Engineer: The surface this minibinder covers is a patch of strand, loop and helix, mostly near the C-terminus of a DUF4174 domain-containing protein from Rhizobium.

The target sequence is MTIIDQCRELERQPRKTAEGLEIFRDRKAVAVIFSDLAREAGPEQERLILKDCQRLQDADLAVVRVYDGQVTPLYGAANGLRPKVVRAQLDANSVVDFCVILVSKEGEVLFRSTEPTEGDVLLALL

The starting binder is SPAWQREIDRAIAQLRSVADNPRKYERLSKEGNGADILERLINQAERQYGGLVRSNPAARRDFYRRLRELRAHVRDLRRAAQ

The two are predicted to dock like this:
């Protein structure tokens, strides 16, 4: 193997491929919070969810936040999610201020709101 | 059917399911007034989807008919709670 071949081998190192909501498919429903960090709606949505945290976790609801170029779980583990992929999957590329989207285990959008939503409401919509 | 129409259909079906299913409605009513909460959700759906049906008269008539039916059901739920 030549030096050129070694460089080409290094350039071919695989990238992560599981970058979207498909990691939840058939395992968990997911609530996705889109928010501008300068707005209070994102933190309010988090507060409402955490108020009912045990009930939502018991119902197999994952919660992820898409804030300012990052996707992070509110609780549990959800690594490798990319903001652009998640936005495209949910037709949320134009969301600027706030949106919460509830997605079923089957990958279907069940609910969208531009206003924070109570945990009891999320449970009822599952 | 267009993707937005399927989403509207699912959203309305979920609201109807909450209104028609005693377990779901009780969950919604646990700490508050379930009829008030359900009415707010219906109003949210109107705000969310009303613009999407604006240019399609048949879809607009159907959407607002279904909202009226849901609101009538909410009034019945409110009366039953008194």
């Amino acid at each position: 193997m030549t030096i050129i071949d070694q460089c080409r081998e290094l350039e071919r190192q695989p990238r992560k491929t599981a970058e979207g909501l498909e990691i939840f498919r058939d395992r968990k429903a997911v609530a996705v919070i889109f928010s501008d960090l300068a707005r209070e709606a994102g933190p309010e949505q988090e507060r409402l969810i955490l108020k009912d945290c045990q009930r939502l976790q018991d119902a197999d609801l994952a919660v992820v936040r898409v804030y300012d170029g990052q996707v992070t779980p509110l609780y549990g583990a959800a690594n490798g999610l990319r903001p652009k992929v998640v936005r495209a999957q949910l037709d949320a590329n134009s969301v600027v201020d706030f949106c919460v989207i509830l997605v079923s285990k089957e990958g279907e959008v069940l609910f969208r709101s531009t206003e924070p939503t109570e945990g009891d409401v999320l449970l009822a919509l599952l | 059917s267009p993707a937005w129409q399927r989403e509207i259909d699912r959203a309305i079906a979920q609201l109807r399911s909450v209104a028609d299913n005693p377990r779901k409605y009780e969950r919604l009513s646990k700490e508050g007034n379930g009829a008030d909460i359900l009415e707010r959700l219906i109003n949210q759906a109107e705000r969310q989807y009303g613009g999407l049906v604006r240019s399609n008269p048949a879809a607009r008539r159907d959407f607002y008919r279904r909202l009226r039916e849901l609101r009538a059901h909410v009034r019945d739920l409110r009366r039953a709670a008194q």

Analyst: That patch mixes hydrophobic and charged side chains. Every structure here is computed, and every outcome comes from comparing modelled interfaces, not from measurement.

Engineer: What comes of changing the binder's L to M at position 28 and R to K at position 47?

Analyst: Predicted binding is about the same, so the start remains the running best. In helix 2, L28 rests on target A124, whereas M28 meets target L123 and hydrogen bonds through its backbone to target R55. In helix 3, lysine preserves arginine's charge and its salt bridge to target E115.

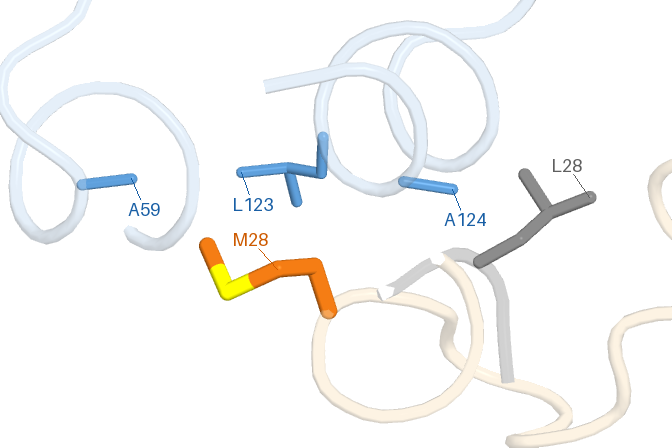
L to M at position 28, with the old side chain gray, the new one orange, and target A59, L123 and A124 blue. In every panel, a dashed line is a polar contact in that particular model; a bond that most other predictions lack is treated as absent in the text.

Engineer: And R to K at position 10 with Q to V at position 14?

Analyst: This mutant is a far poorer predicted binder. In helix 1, R10 forms a salt bridge with target E108 and a hydrogen bond to the target's V109 backbone, while Q14 grazes target L110 and L125. The mutant has no reliable placement, and either mutation could be responsible.

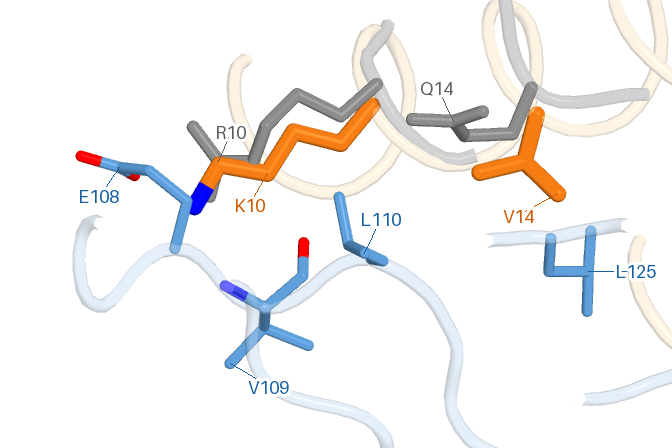
R to K at position 10 and Q to V at position 14, with target E108, V109, L110 and L125.

Engineer: How about L to I at position 28 and Q to K at position 44?

Analyst: Together they are expected to hurt badly. L28 lies against target A124, and Q44 lightly touches target F111, S113 and E115. The mutations alter branching and add charge, but the mutant's pose is too uncertain to show which matters.

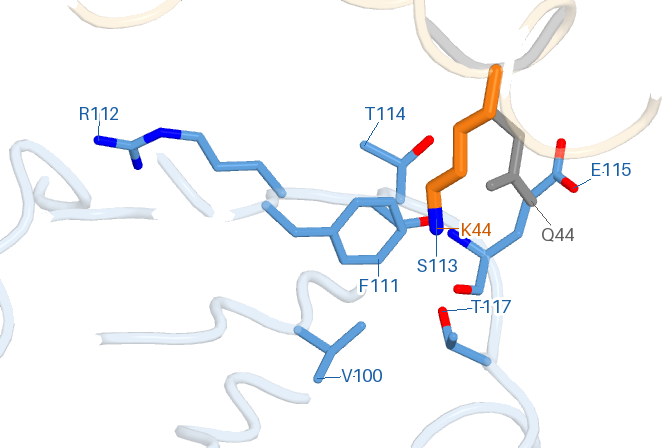
Q to K at position 44, with target residues including F111, S113 and E115.

Engineer: What does K to Q at position 30 do?

Analyst: Predicted binding is reduced. Binder K30 sits near target R55, so removing a like charge might seem helpful, yet the mutant cannot be placed confidently. The contacts don't explain this.

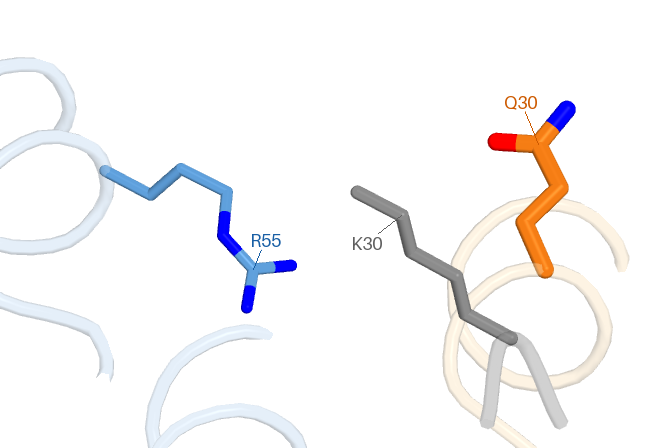
K to Q at position 30, with target R55.

Engineer: And K to R at position 30?

Analyst: Predicted binding is essentially unchanged, and lysine stays. R30 makes no lasting target contact. Since arginine is tolerated and glutamine fares worse, positive charge may matter here indirectly.

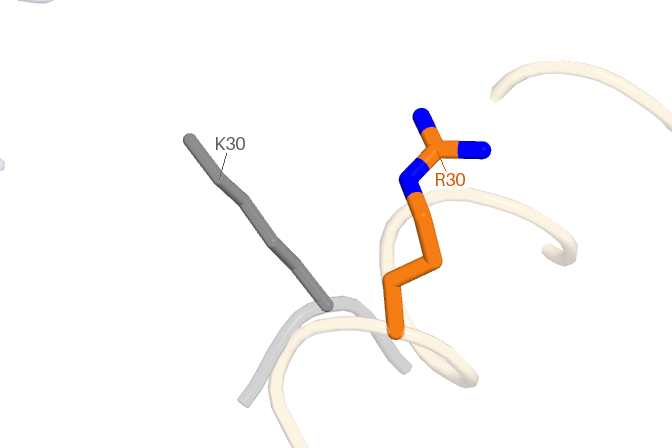
K to R at position 30, with no target residue close enough to draw.

Engineer: What about K to E at position 24 with L to F at position 28?

Analyst: They are predicted to destabilize the complex greatly. K24 has no consistent target partner, while L28 contacts target A124. The reversed charge or the bulkier ring could be at fault, but no dependable pose emerges.

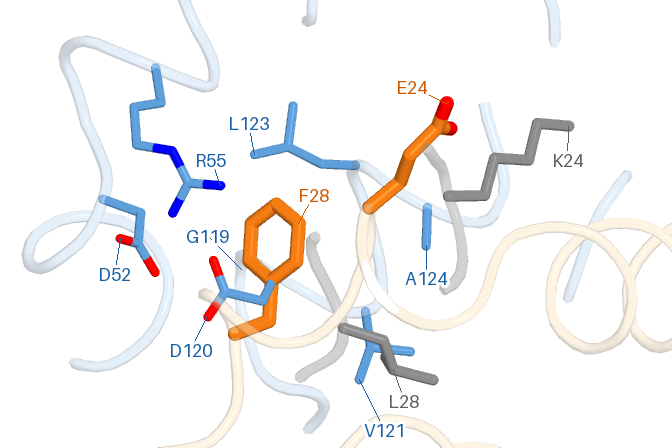
K to E at position 24 and L to F at position 28, with target residues including R55, D120 and A124.

Engineer: Suppose it's K to S at position 24 and Q to E at position 48?

Analyst: Predicted binding falls sharply, and the placement becomes uncertain. Of the original residues, K24 has no steady contact and Q48 only brushes target R112 and T114, so the contacts leave such a large loss unexplained.

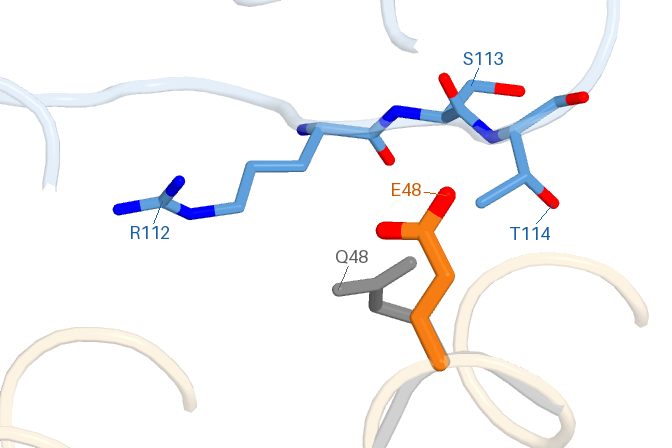
Q to E at position 48, with target R112, S113 and T114.

Engineer: What does R to A at position 27 do?

Analyst: It is expected to help greatly, and this mutant becomes the running best. R27, in helix 2, has no stable target contact, and A27 just grazes target D120. Elsewhere, binder Q44 gains packing against target S113 and hydrogen bonds to target T114, while binder R47 loses its salt bridge to target E115. Removing a long, charged side chain may let the binder settle more favorably.

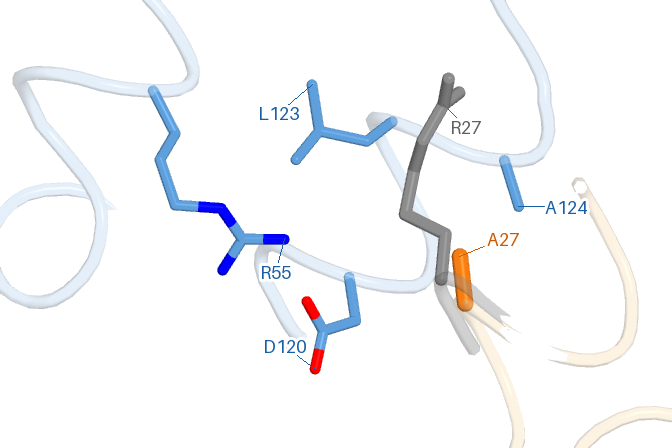
R to A at position 27, with target R55, D120, L123 and A124.

Engineer: With A27 carried forward, what about R to M at position 10 and V to E at position 18?

Analyst: That is a much poorer predicted binder, with no trustworthy pose. Methionine cannot reproduce R10's salt bridge to target E108, and glutamate puts a charge where V18 rests against target A124. Either could be costly.

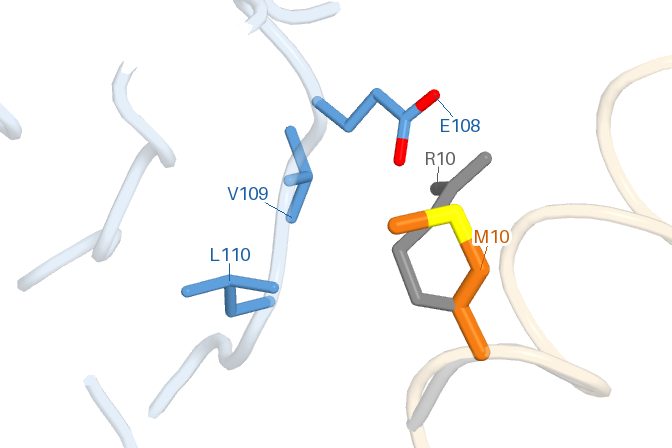
R to M at position 10, with target E108, V109 and L110.

Engineer: And L to H at position 41?

Analyst: Predicted binding is greatly reduced. L41, in helix 3, nestles against target F111 and V121, whereas the mutant finds no convincing placement. A polar ring probably suits that hydrophobic surface much less than leucine does.

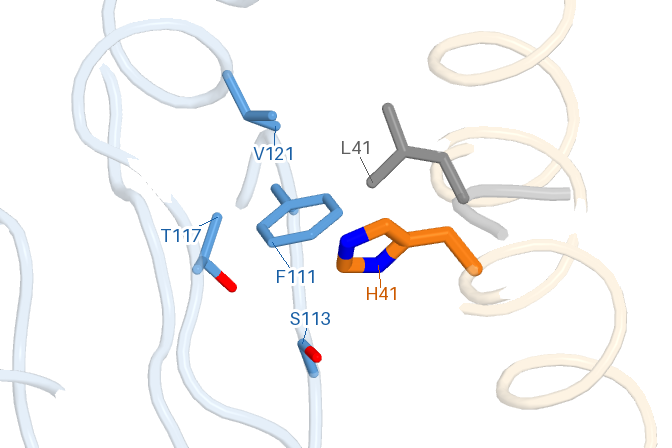
L to H at position 41, with target F111, S113, T117 and V121.

Engineer: How do Q to A at position 14 and P to A at position 22 fare?

Analyst: They are expected to hurt. In the running best, Q14 lies against target L110 and hydrogen bonds to the target's L125 backbone, while A14 scarcely reaches either. The pose shifts, and binder R10 loses its salt bridge to target E108. Position 22 has no steady contact either way, though replacing proline could affect the binder's shape.

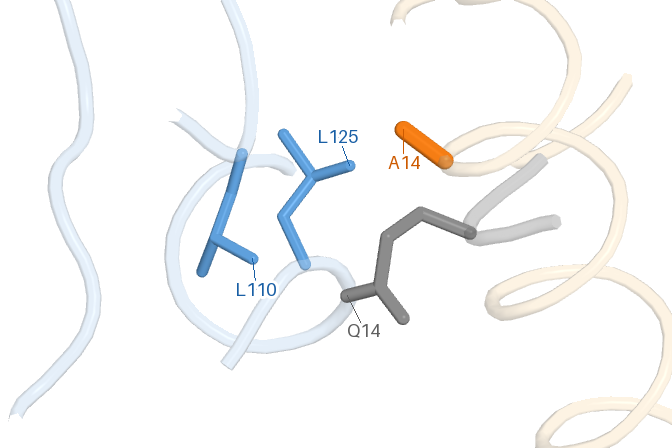
Q to A at position 14, with target L110 and L125.

Engineer: What about Q to E at position 48 by itself?

Analyst: It is predicted to destabilize the complex severely. Q48 now leans on target R112, so an acid looks attractive, but the mutant has no reliable pose. Perhaps the site needs glutamine's hydrogen bond donor, or nearby target acids disfavor the charge.

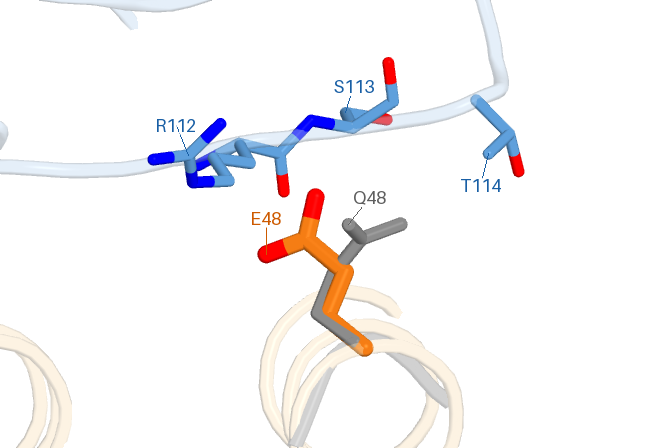
Q to E at position 48, with target R112, S113 and T114.

Engineer: And L to M at position 28 with Q to H at position 48?

Analyst: Predicted binding drops steeply. In the running best, L28 meets target V121 and Q48 meets target R112; the new contacts are uncertain. M28 is tolerated in an earlier mutant, which casts suspicion on histidine, but the background differs.

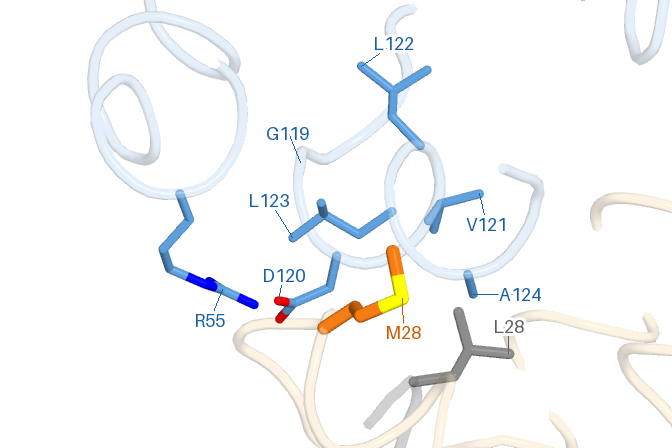
L to M at position 28, with target residues including V121, L123 and A124.

Engineer: What happens with Q to G at position 48?

Analyst: The mutant is a poorer predicted binder. It adopts a different pose, with G48 skimming target T114 and E115. Glycine has no side chain to lay against target R112, and it may also loosen helix 3.

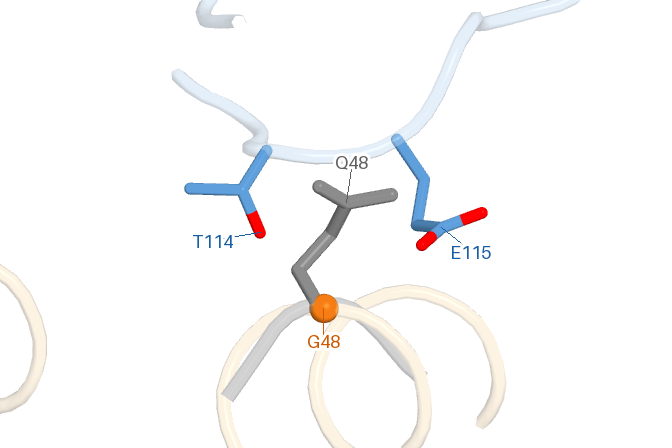
Q to G at position 48, with target T114 and E115.

Engineer: How about Y to R at position 49?

Analyst: It is expected to hurt a great deal. Y49 makes glancing contact with target R112, and R49 holds no target contact. The binder shifts, its E7 loses a salt bridge to target R112, and its R10 moves near that same arginine. Charge repulsion is a plausible cause.

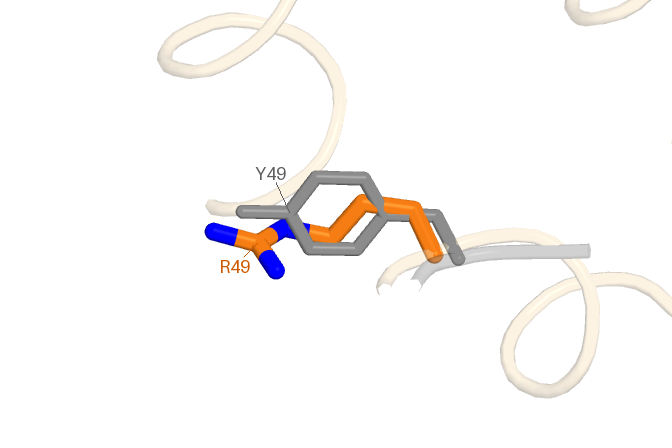
Y to R at position 49, with no target residue close enough to draw.

Engineer: And E to D at position 7 with L to F at position 15?

Analyst: Predicted binding is much reduced. E7 contacts target V109 and pairs with target R112, while L15 brushes target L125. Neither replacement keeps a steady contact in the shifted pose. Aspartate may be too short, or phenylalanine too bulky.

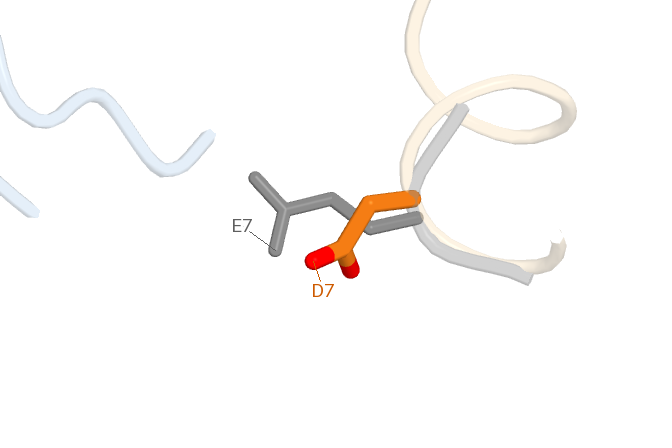
E to D at position 7, with no target residue close enough to draw.

Engineer: What about combining Q to A at position 14 and Q to E at position 48?

Analyst: This is a far poorer predicted binder, without a credible placement. Alanine cannot make Q14's hydrogen bond to the target's L125 backbone, and glutamate replaces the amide beside target R112. The latter mutation is very damaging alone, so alanine's share is unclear.

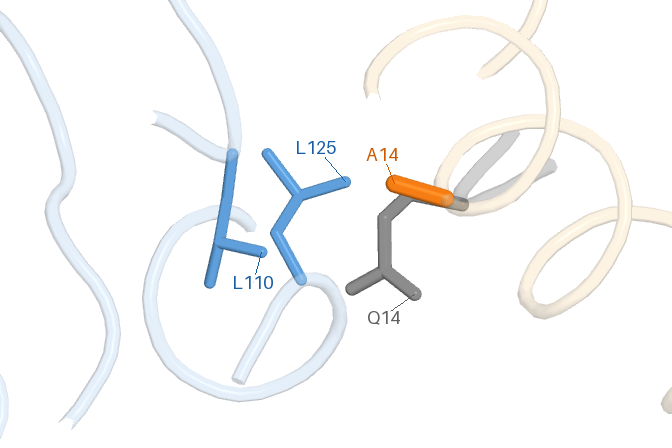
Q to A at position 14, with target L110 and L125.

Engineer: And A to M at position 11 with I to V at position 37?

Analyst: Predicted binding is greatly improved, making this the running best. A11 only grazes target L110, whereas M11 reaches target F111. I37 skims target V121, whereas V37 sits against both D120 and V121 of the target. The pose shifts, and binder R40 gains a salt bridge to target D120, though binder Q44 loses some contacts. A longer side chain on helix 1 and a shorter one on helix 3 may fit the surface better, but neither can be credited alone.

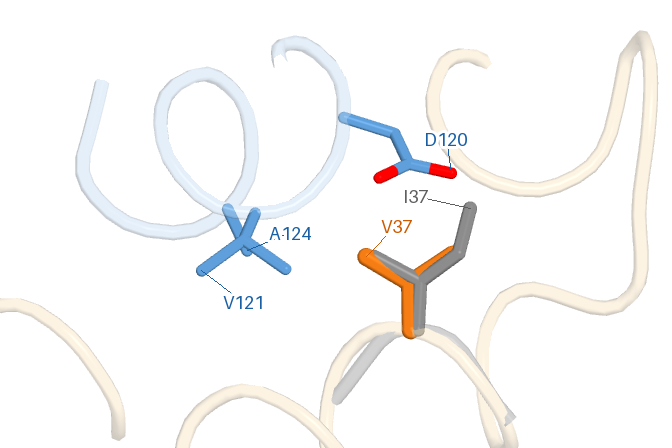
I to V at position 37, with target D120, V121 and A124.

Engineer: Which design is best overall?

Analyst: The one carrying R to A at position 27, A to M at position 11 and I to V at position 37. It is a far better predicted binder than the start, with a confidently modelled interface.

Its sequence is SPAWQREIDRMIAQLRSVADNPRKYEALSKEGNGADVLERLINQAERQYGGLVRSNPAARRDFYRRLRELRAHVRDLRRAAQ

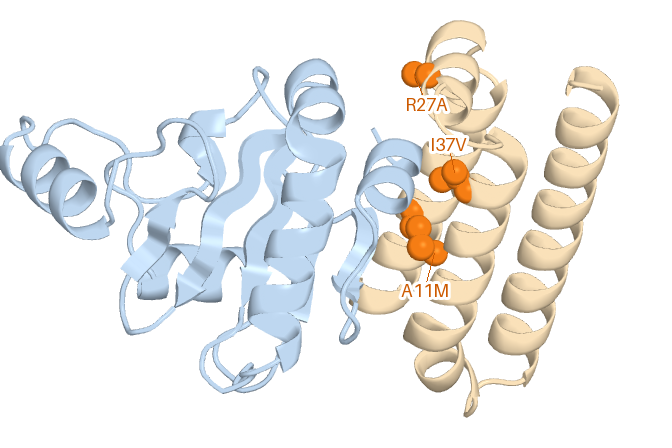
The final complex, with the target pale blue, the binder pale orange and the side chains that differ from the start as orange spheres.

Engineer: So what does this target want from a binder?

Analyst: The predictions favor a hydrophobic center, with binder M11, V18, L28, V37, L41 and Y49 covering target F111, V121 and L123 through L125. Around it they favor complementary charges: binder E7, R10, R40 and R47 pair with target R112, E108, D120 and E115, respectively. Neutral glutamines at binder positions 14, 44 and 48 supply hydrogen bonds, and small alanine is preferred to arginine at 27.

In the binder, the predictions argue against histidine at 41, glutamate or glycine at 48, arginine at 49 and glutamine at 30. Substitutions at 7, 10 and 14 also look risky, though that evidence comes only from paired mutations.